# Designing a minibinder for a Streptomyces DUF5753 protein

The target is a DUF5753 domain-containing protein from Streptomyces, and the binder is a helical miniprotein of 70 residues.

Target sequence: MRELAELEARAVELLHYRNHNIHGLLQTPEYAKALFETHQPALAPDVVDRETAARMSRKAVFDREPAPTLGFVQEQVTLERPIGGKMVLRRQLEHLLEVGQLRNVTLQVMPTDREDHAGMQGLVDVLKFADGTAIGRSDGAFNGRPVSSPRDLRILELRYGMIRAQALTPRESQAFIEHMLGRL

Starting binder: MSKFEKYVKMLQEEFGFDADSAHELGLILLGIVAAGNPEELLEQFRDDFLDIMSEEQFEEISKKILEDFR

Predicted complex (target, then binder):
Amino acid sequence: MRELAELEARAVELLHYRNHNIHGLLQTPEYAKALFETHQPALAPDVVDRETAARMSRKAVFDREPAPTLGFVQEQVTLERPIGGKMVLRRQLEHLLEVGQLRNVTLQVMPTDREDHAGMQGLVDVLKFADGTAIGRSDGAFNGRPVSSPRDLRILELRYGMIRAQALTPRESQAFIEHMLGRL
Amino acid sequence: MSKFEKYVKMLQEEFGFDADSAHELGLILLGIVAAGNPEELLEQFRDDFLDIMSEEQFEEISKKILEDFR
Repeated sequence: MRELAELEARAVELLHYRNHNIHGLLQTPEYAKALFETHQPALAPDVVDRETAARMSRKAVFDREPAPTLGFVQEQVTLERPIGGKMVLRRQLEHLLEVGQLRNVTLQVMPTDREDHAGMQGLVDVLKFADGTAIGRSDGAFNGRPVSSPRDLRILELRYGMIRAQALTPRESQAFIEHMLGRL
Repeated sequence: MSKFEKYVKMLQEEFGFDADSAHELGLILLGIVAAGNPEELLEQFRDDFLDIMSEEQFEEISKKILEDFR
């Protein structure tokens, strides 16, 4: 979505939880293309290519100066579903390990042995801007609509904090992804 | 009634949170109880909770969910 990409480009702190697919900023071109190819009704091939290129252009956020703070929590099953096949998934997981080494990136895995956790109802996003404003999004109560009220934003930030607290640590998550790669 | 539904109902009916806030807070409380160390997590996030509720509300909510954990 064009508005999302513009917000991402301006944000100084970007916090994301995903339980359905790997976050767009973390996707390889092959994974993103494969995901667009699953769309119903089917997208024309030139639309798939355009959407893939647009998604990849969002990754310019990783090259910004000064570097933004980037936080990602991925539900374990998003790392297991072989969107595009095993080869695409392997390269996708390798990319996660590379991104997780960046000093401005925190990458964590929410393991499947968490019976209940603060992320159960879907995605959480919090984007913070240099002027002190923020925007939040949650699939649950807010139905994916942007949230900017101070109280609701504080609740979403707390929810993200709790999601992080229940997830594997960044180092445990790195080891977890390395183990998954060894089994492919 | 699930724990999540119980917490949402409590937050709305006993503490006056609107539906959206209660829903999101309910997910937070569910995670705290499920993690197995709820006292530690409540203390860890105390200041964050106090940004969104009164100290009296926080103490009473904490007591209720700790009783459920036992």

The site comprises a helical stretch of the target, from Arg151 to Gln166, along with strand residue Ser138 and the loops around Gln121 and Ala141. The binder meets it mainly with helices 2 and 3. All structures and binding effects here come from computation, not from measurement.

## Round 1: L25S and D51E

Problem: Binder Leu25, in helix 2, rests against target Ile155. Binder Asp51, in helix 3, touches target Arg154 and hydrogen-bonds to it through the backbone. Tighter or looser binding after L25S and D51E?

Solution: Far looser, by prediction, and the variant cannot be placed reliably. Losing leucine's hydrophobic contact is a plausible cause, but the paired edits cannot be separated. The starting design remains the current lead.

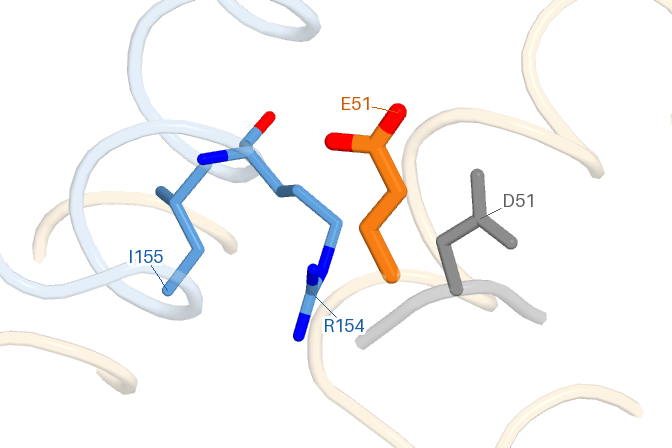
D51E is laid onto the earlier design's pose near target Arg154 and Ile155, with the old side chain gray, the new one orange and target residues blue. In every panel, a dashed line is a polar contact in that particular model; the text follows the consensus of the predictions, so the two can differ.

## Round 2: F4E

Problem: Phe4, in the binder's first helix, lies against target Gln121. Does the F4E variant outperform the current lead at binding?

Solution: No, it is predicted to underperform badly. Glutamate only grazes Gln121. The ring probably covers this loop residue better, and may also support the binder's fold.

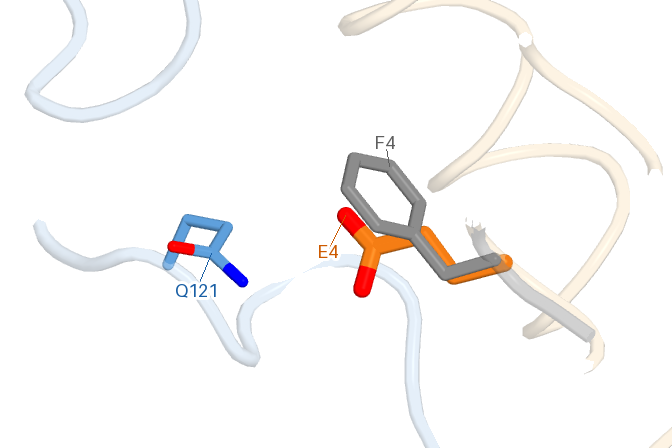
F4E is shown beside target Gln121.

## Round 3: E24Q and I28Y

Problem: In binder helix 2, Glu24 hydrogen-bonds to target Ser138, forms a salt bridge with Arg159 and touches Ala141, Phe142 and Ile155. Binder Ile28 meets target Leu158 and Arg159. Identify the impact of E24Q and I28Y on binding strength.

Solution: Predicted binding strength decreases sharply, and no dependable arrangement of the complex emerges. Tyrosine may be too bulky against the target helix, though this round alone cannot assign the blame.

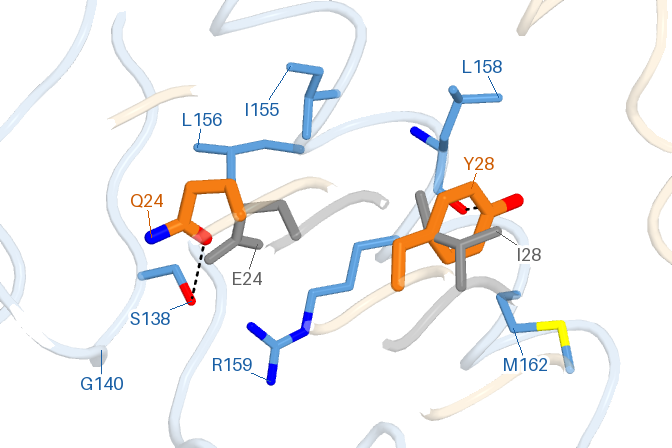
E24Q and I28Y are shown with target Ser138, Ile155, Leu158, Arg159 and Met162.

## Round 4: E24Q and D51E

Problem: Binder Glu24 reaches target Ser138 and Arg159, while binder Asp51 sits against target Arg154. How should a variant combining E24Q and D51E be ranked against the current lead?

Solution: Above it in predicted binding, so both edits are carried forward. Gln24 trades the salt bridge for a hydrogen bond to Arg159, keeping Ala141 and Ile155 but leaving Ser138 and Phe142. Glu51 touches Arg154 without the backbone hydrogen bond, and binder Asp20 loses target Ala141.

These contacts do not readily explain the gain, and neither edit earns sole credit. The result does suggest that L25S and I28Y caused the losses in their rounds.

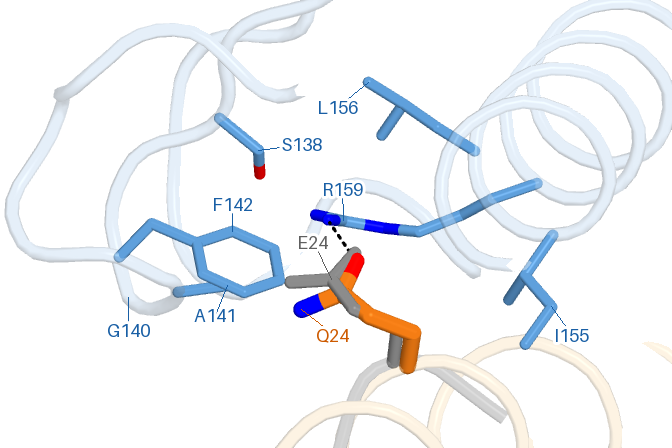
E24Q is shown among target Ser138, Ala141, Phe142, Ile155 and Arg159.

## Round 5: D48Y

Problem: Asp48, in binder helix 3, contacts target Leu158. Tighter or looser binding after D48Y?

Solution: Looser, as modelled. Tyrosine still meets Leu158 but finds no new partner, so the ring probably adds bulk that this spot cannot use.

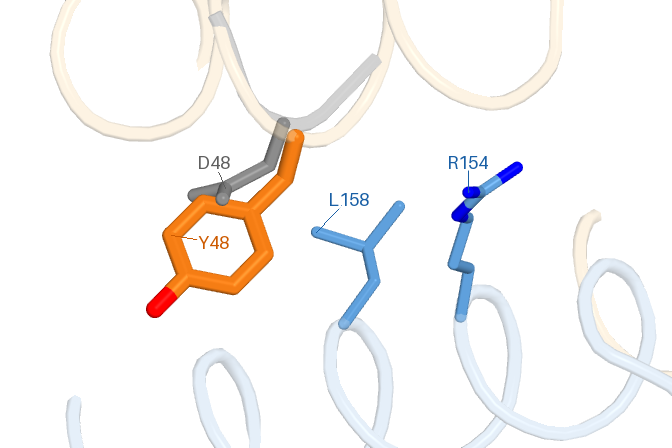
D48Y appears beside target Arg154 and Leu158.

## Round 6: F45L and D48N

Problem: In binder helix 3, Phe45 covers target Leu158, Gly161, Met162 and Ala165, and binder Asp48 shares Leu158. Does the variant with F45L and D48N outperform the current lead?

Solution: No, its computed binding is far weaker. Leu45 falls short of Ala165, while Asn48 keeps Leu158. Elsewhere, binder Gln24 loses target Ile155, and binder Leu27 loses target Ala118 and Arg159. Glycine and alanine leave a shallow surface that likely suits a broad ring, although D48N may share the blame.

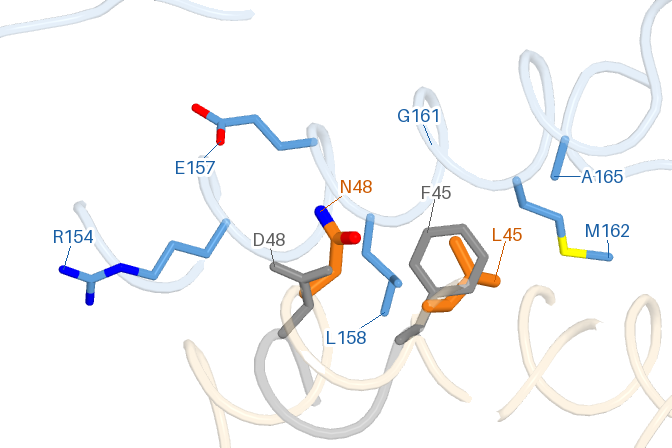
F45L and D48N are shown with target Leu158, Gly161, Met162 and Ala165.

## Round 7: H23S and L27F

Problem: On binder helix 2, His23 hydrogen-bonds to target Gln121, and Leu27 touches target Ala118, Gln121 and Arg159. Identify the impact of H23S and L27F on binding strength.

Solution: Binding strength is predicted to decrease. Ser23 scarcely reaches Gln121, and Phe27 exchanges Arg159 for target Met120. The missing hydrogen bond is a reasonable suspect, but either edit could contribute.

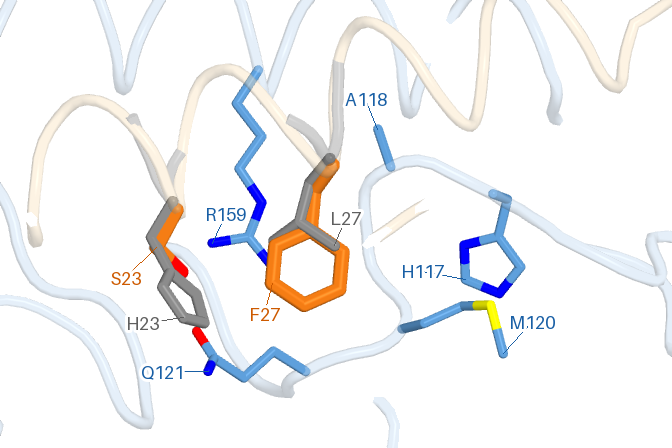
L27F and H23S appear with target Ala118, Met120, Gln121 and Arg159.

## Round 8: G31K

Problem: The backbone of Gly31, in binder helix 2, hydrogen-bonds to target Gln166. How should the G31K variant be ranked against the current lead?

Solution: Far below it in predicted binding, with no trustworthy placement on the target. Glycine probably permits a close approach that a long, charged side chain obstructs.

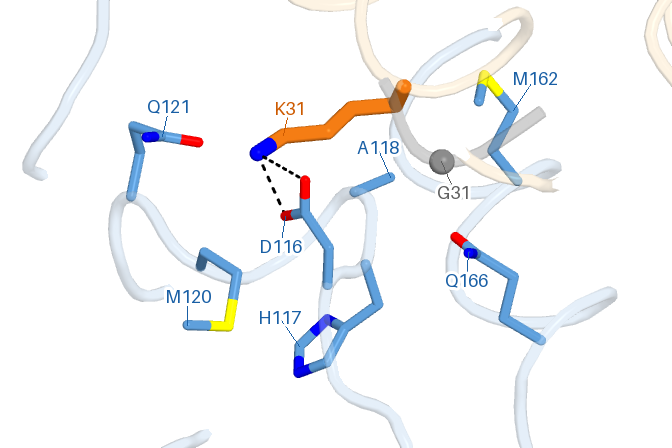
G31K is shown near target Asp116, Ala118, Met162 and Gln166.

## Round 9: S21Y

Problem: Ser21, early in binder helix 2, just brushes target Asp152 and Ile155. Tighter or looser binding after S21Y?

Solution: Much looser, the prediction says. Tyrosine touches target Arg151 and Ile155 and hydrogen-bonds to the Arg151 backbone. Binder Asp18 gains a salt bridge to Arg151, and binder Ile28 reaches Ile155. However, binder Leu41 loses target Met162, and binder Ile52 loses Ile155. The ring may win local contacts at the cost of unseating helix 3.

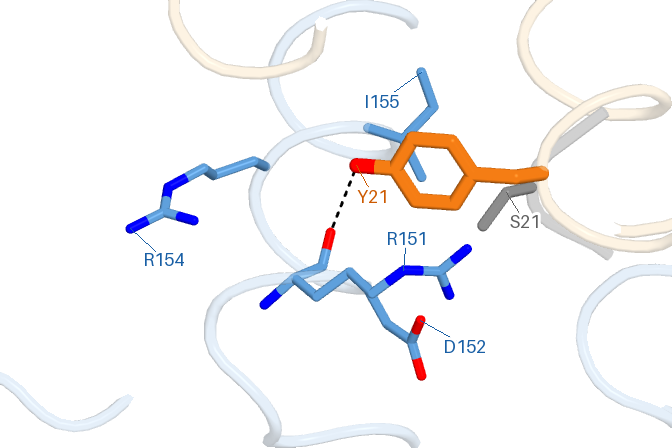
S21Y appears with target Arg151, Asp152, Arg154 and Ile155.

## Round 10: L41M

Problem: Leu41, in binder helix 3, leans on target Met162. Does the L41M variant outperform the current lead at binding?

Solution: No, it is expected to underperform. Methionine keeps Met162 and adds target Ala165, so the contacts do not explain the loss. Its more flexible chain may be costlier to hold still.

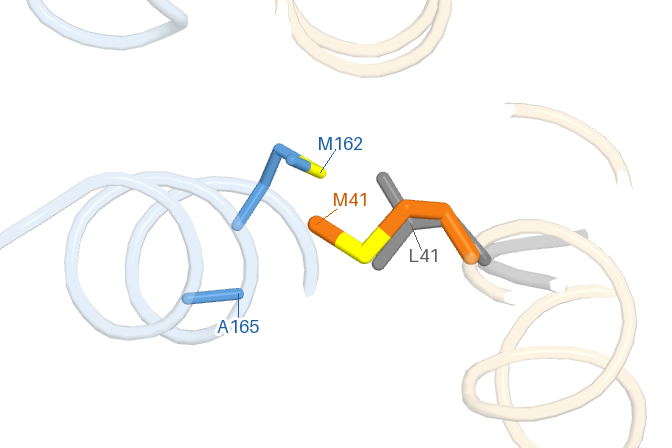
L41M is shown beside target Met162 and Ala165.

## Round 11: D48S

Problem: Binder Asp48 places a negative charge from helix 3 against target Leu158. Identify the impact of D48S on binding strength.

Solution: Computed binding strength increases, and D48S joins the current lead. Serine only skims Leu158, so the benefit may come from removing a charge beside a hydrophobic residue. Tyrosine also removes that charge, which suggests that small size matters too.

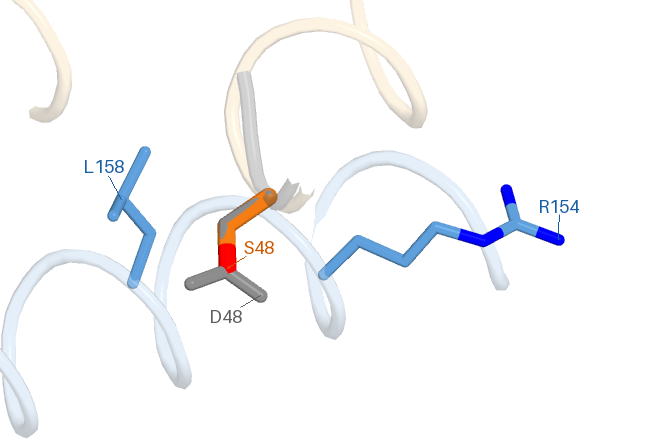
D48S appears beside target Arg154 and Leu158.

## Round 12: A34S

Problem: Ala34, late in binder helix 2, touches target Asp116. How should the A34S variant be ranked against the current lead?

Solution: About level in predicted binding, so alanine stays. Serine keeps the same contact, and its hydroxyl apparently adds nothing useful.

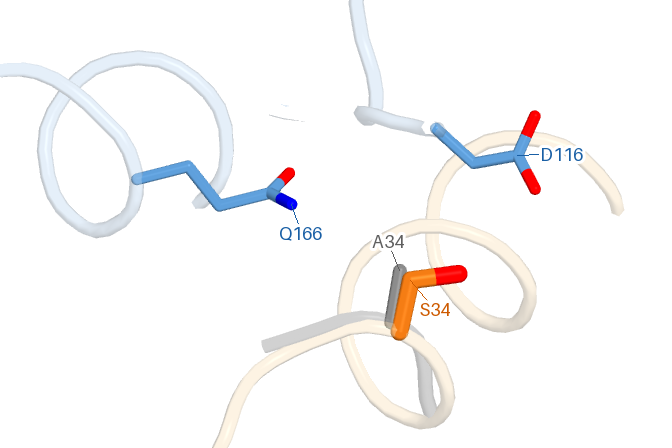
A34S is shown with target Asp116 and Gln166.

## Round 13: I28E

Problem: Ile28, midway along binder helix 2, now nestles among target Leu158, Arg159 and Met162. Tighter or looser binding after I28E?

Solution: Far looser, as computed, and the binder finds no convincing position. Although arginine is nearby, burying a carboxylate against leucine and methionine probably costs more than a salt bridge could repay.

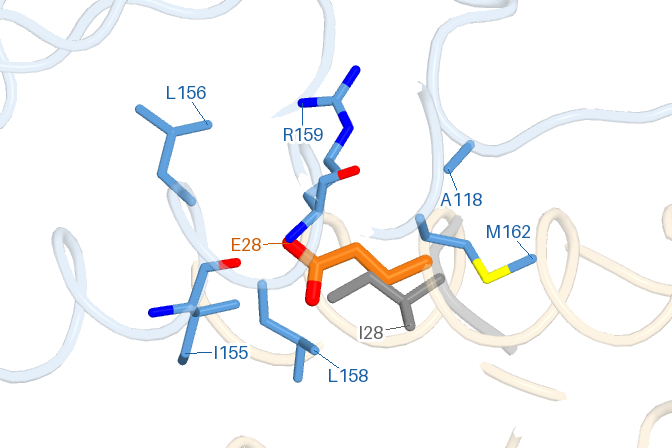
I28E is laid onto the earlier design's pose among target Ile155, Leu158, Arg159 and Met162.

## Round 14: L27R

Problem: From binder helix 2, Leu27 spans target Ala118, Gln121 and Arg159. Does the L27R variant outperform the current lead at binding?

Solution: No, it is predicted to underperform by a wide margin. Arginine rests only against Gln121 and brings its positive charge close to Arg159, making repulsion a likely cause. Binder Gln24 gains target Ala141 and a hydrogen bond to Arg159 while losing Leu156, but this does not rescue the variant.

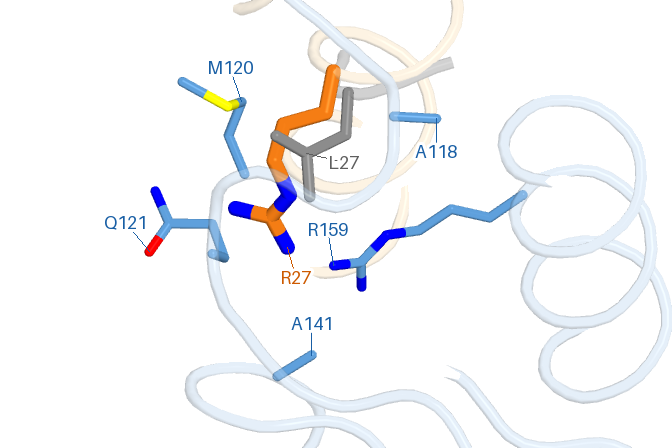
L27R appears with target Ala118, Gln121, Ala141 and Arg159.

## Round 15: S21A

Problem: Binder Ser21, in helix 2, makes only glancing contact with target Asp152 and Ile155. Identify the impact of S21A on binding strength.

Solution: Modelled binding strength increases, and S21A is carried forward. Alanine lightly brushes those residues and target Arg151. Binder Gln24 leaves target Leu156 and recovers its contact and hydrogen bond with Arg159, which had lapsed since round 4. Alanine favors helices, so it may steady helix 2 without tyrosine's bulk.

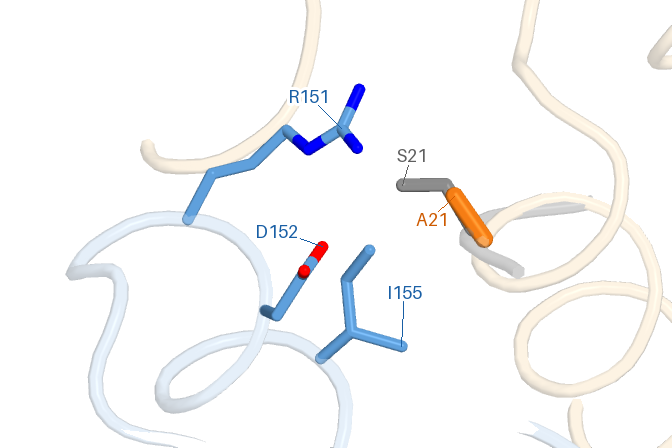
S21A is shown near target Arg151, Asp152 and Ile155.

## Round 16: L27W

Problem: Binder Leu27 lies between target Arg159 and the target loop bearing Ala118 and Gln121. How should the L27W variant be ranked against the current lead?

Solution: Roughly level in expected binding, so leucine stays. Tryptophan keeps those partners, adds target Met120 and hydrogen-bonds to Gln121, but binder Gln24 loses its packing against Arg159. Gains and losses may cancel. That a large ring fits here also casts more suspicion on H23S in round 7.

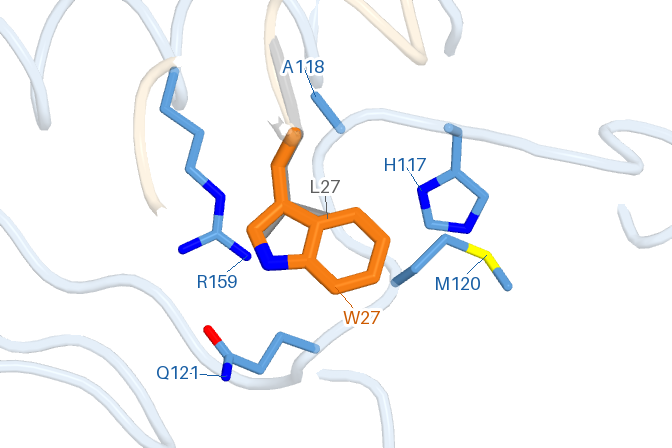
L27W appears with target Ala118, Met120, Gln121 and Arg159.

## What this target wants from a binder

The best design overall comes from round 15 and carries S21A, E24Q, D48S and D51E. It is predicted to bind far better than the starting design, through a confidently modelled interface.

Final binder: MSKFEKYVKMLQEEFGFDADAAHQLGLILLGIVAAGNPEELLEQFRDSFLEIMSEEQFEEISKKILEDFR

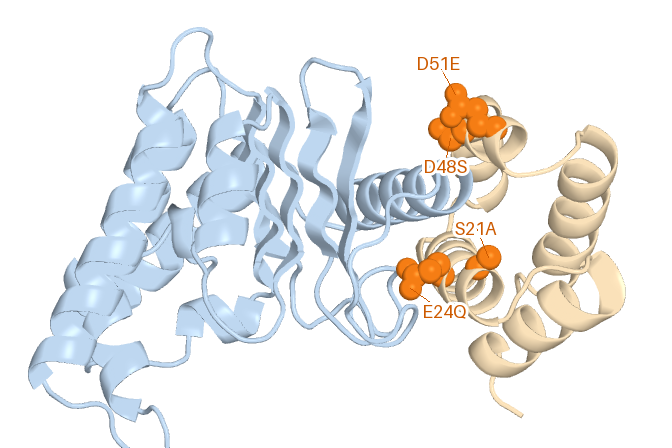
The whole final complex shows the target in pale blue and the binder in pale orange, with side chains that differ from the start as orange spheres.

The predictions favor a hydrophobic face against target Ile155, Leu158 and Met162, supplied by binder Leu25, Ile28, Ile32, Leu41, Phe45, Phe49 and Ile52. Isoleucine is strongly preferred to glutamate at binder position 28, and leucine is preferred to methionine at 41. The evidence for Leu25 and the ring of Phe45 comes from paired edits and is less certain.

Toward the target's loops, they favor keeping binder Phe4 and probably His23 against target Gln121, with an uncharged, hydrophobic leucine or tryptophan at binder position 27. Glycine suits position 31, where the backbone meets target Gln166, and either alanine or serine serves at 34.

Elsewhere on the binder, small side chains do best at 21 (alanine) and 48 (serine). Gln24 and Glu51, facing target Arg159 and Arg154 respectively, are favored as a pair.

The predictions argue against glutamate at binder position 4 or 28, positive charge at 27, and bulk at 21, 31 or 48. They also caution against judging an edit by its new contacts alone, since a side chain that touches more of the target can still weaken predicted binding.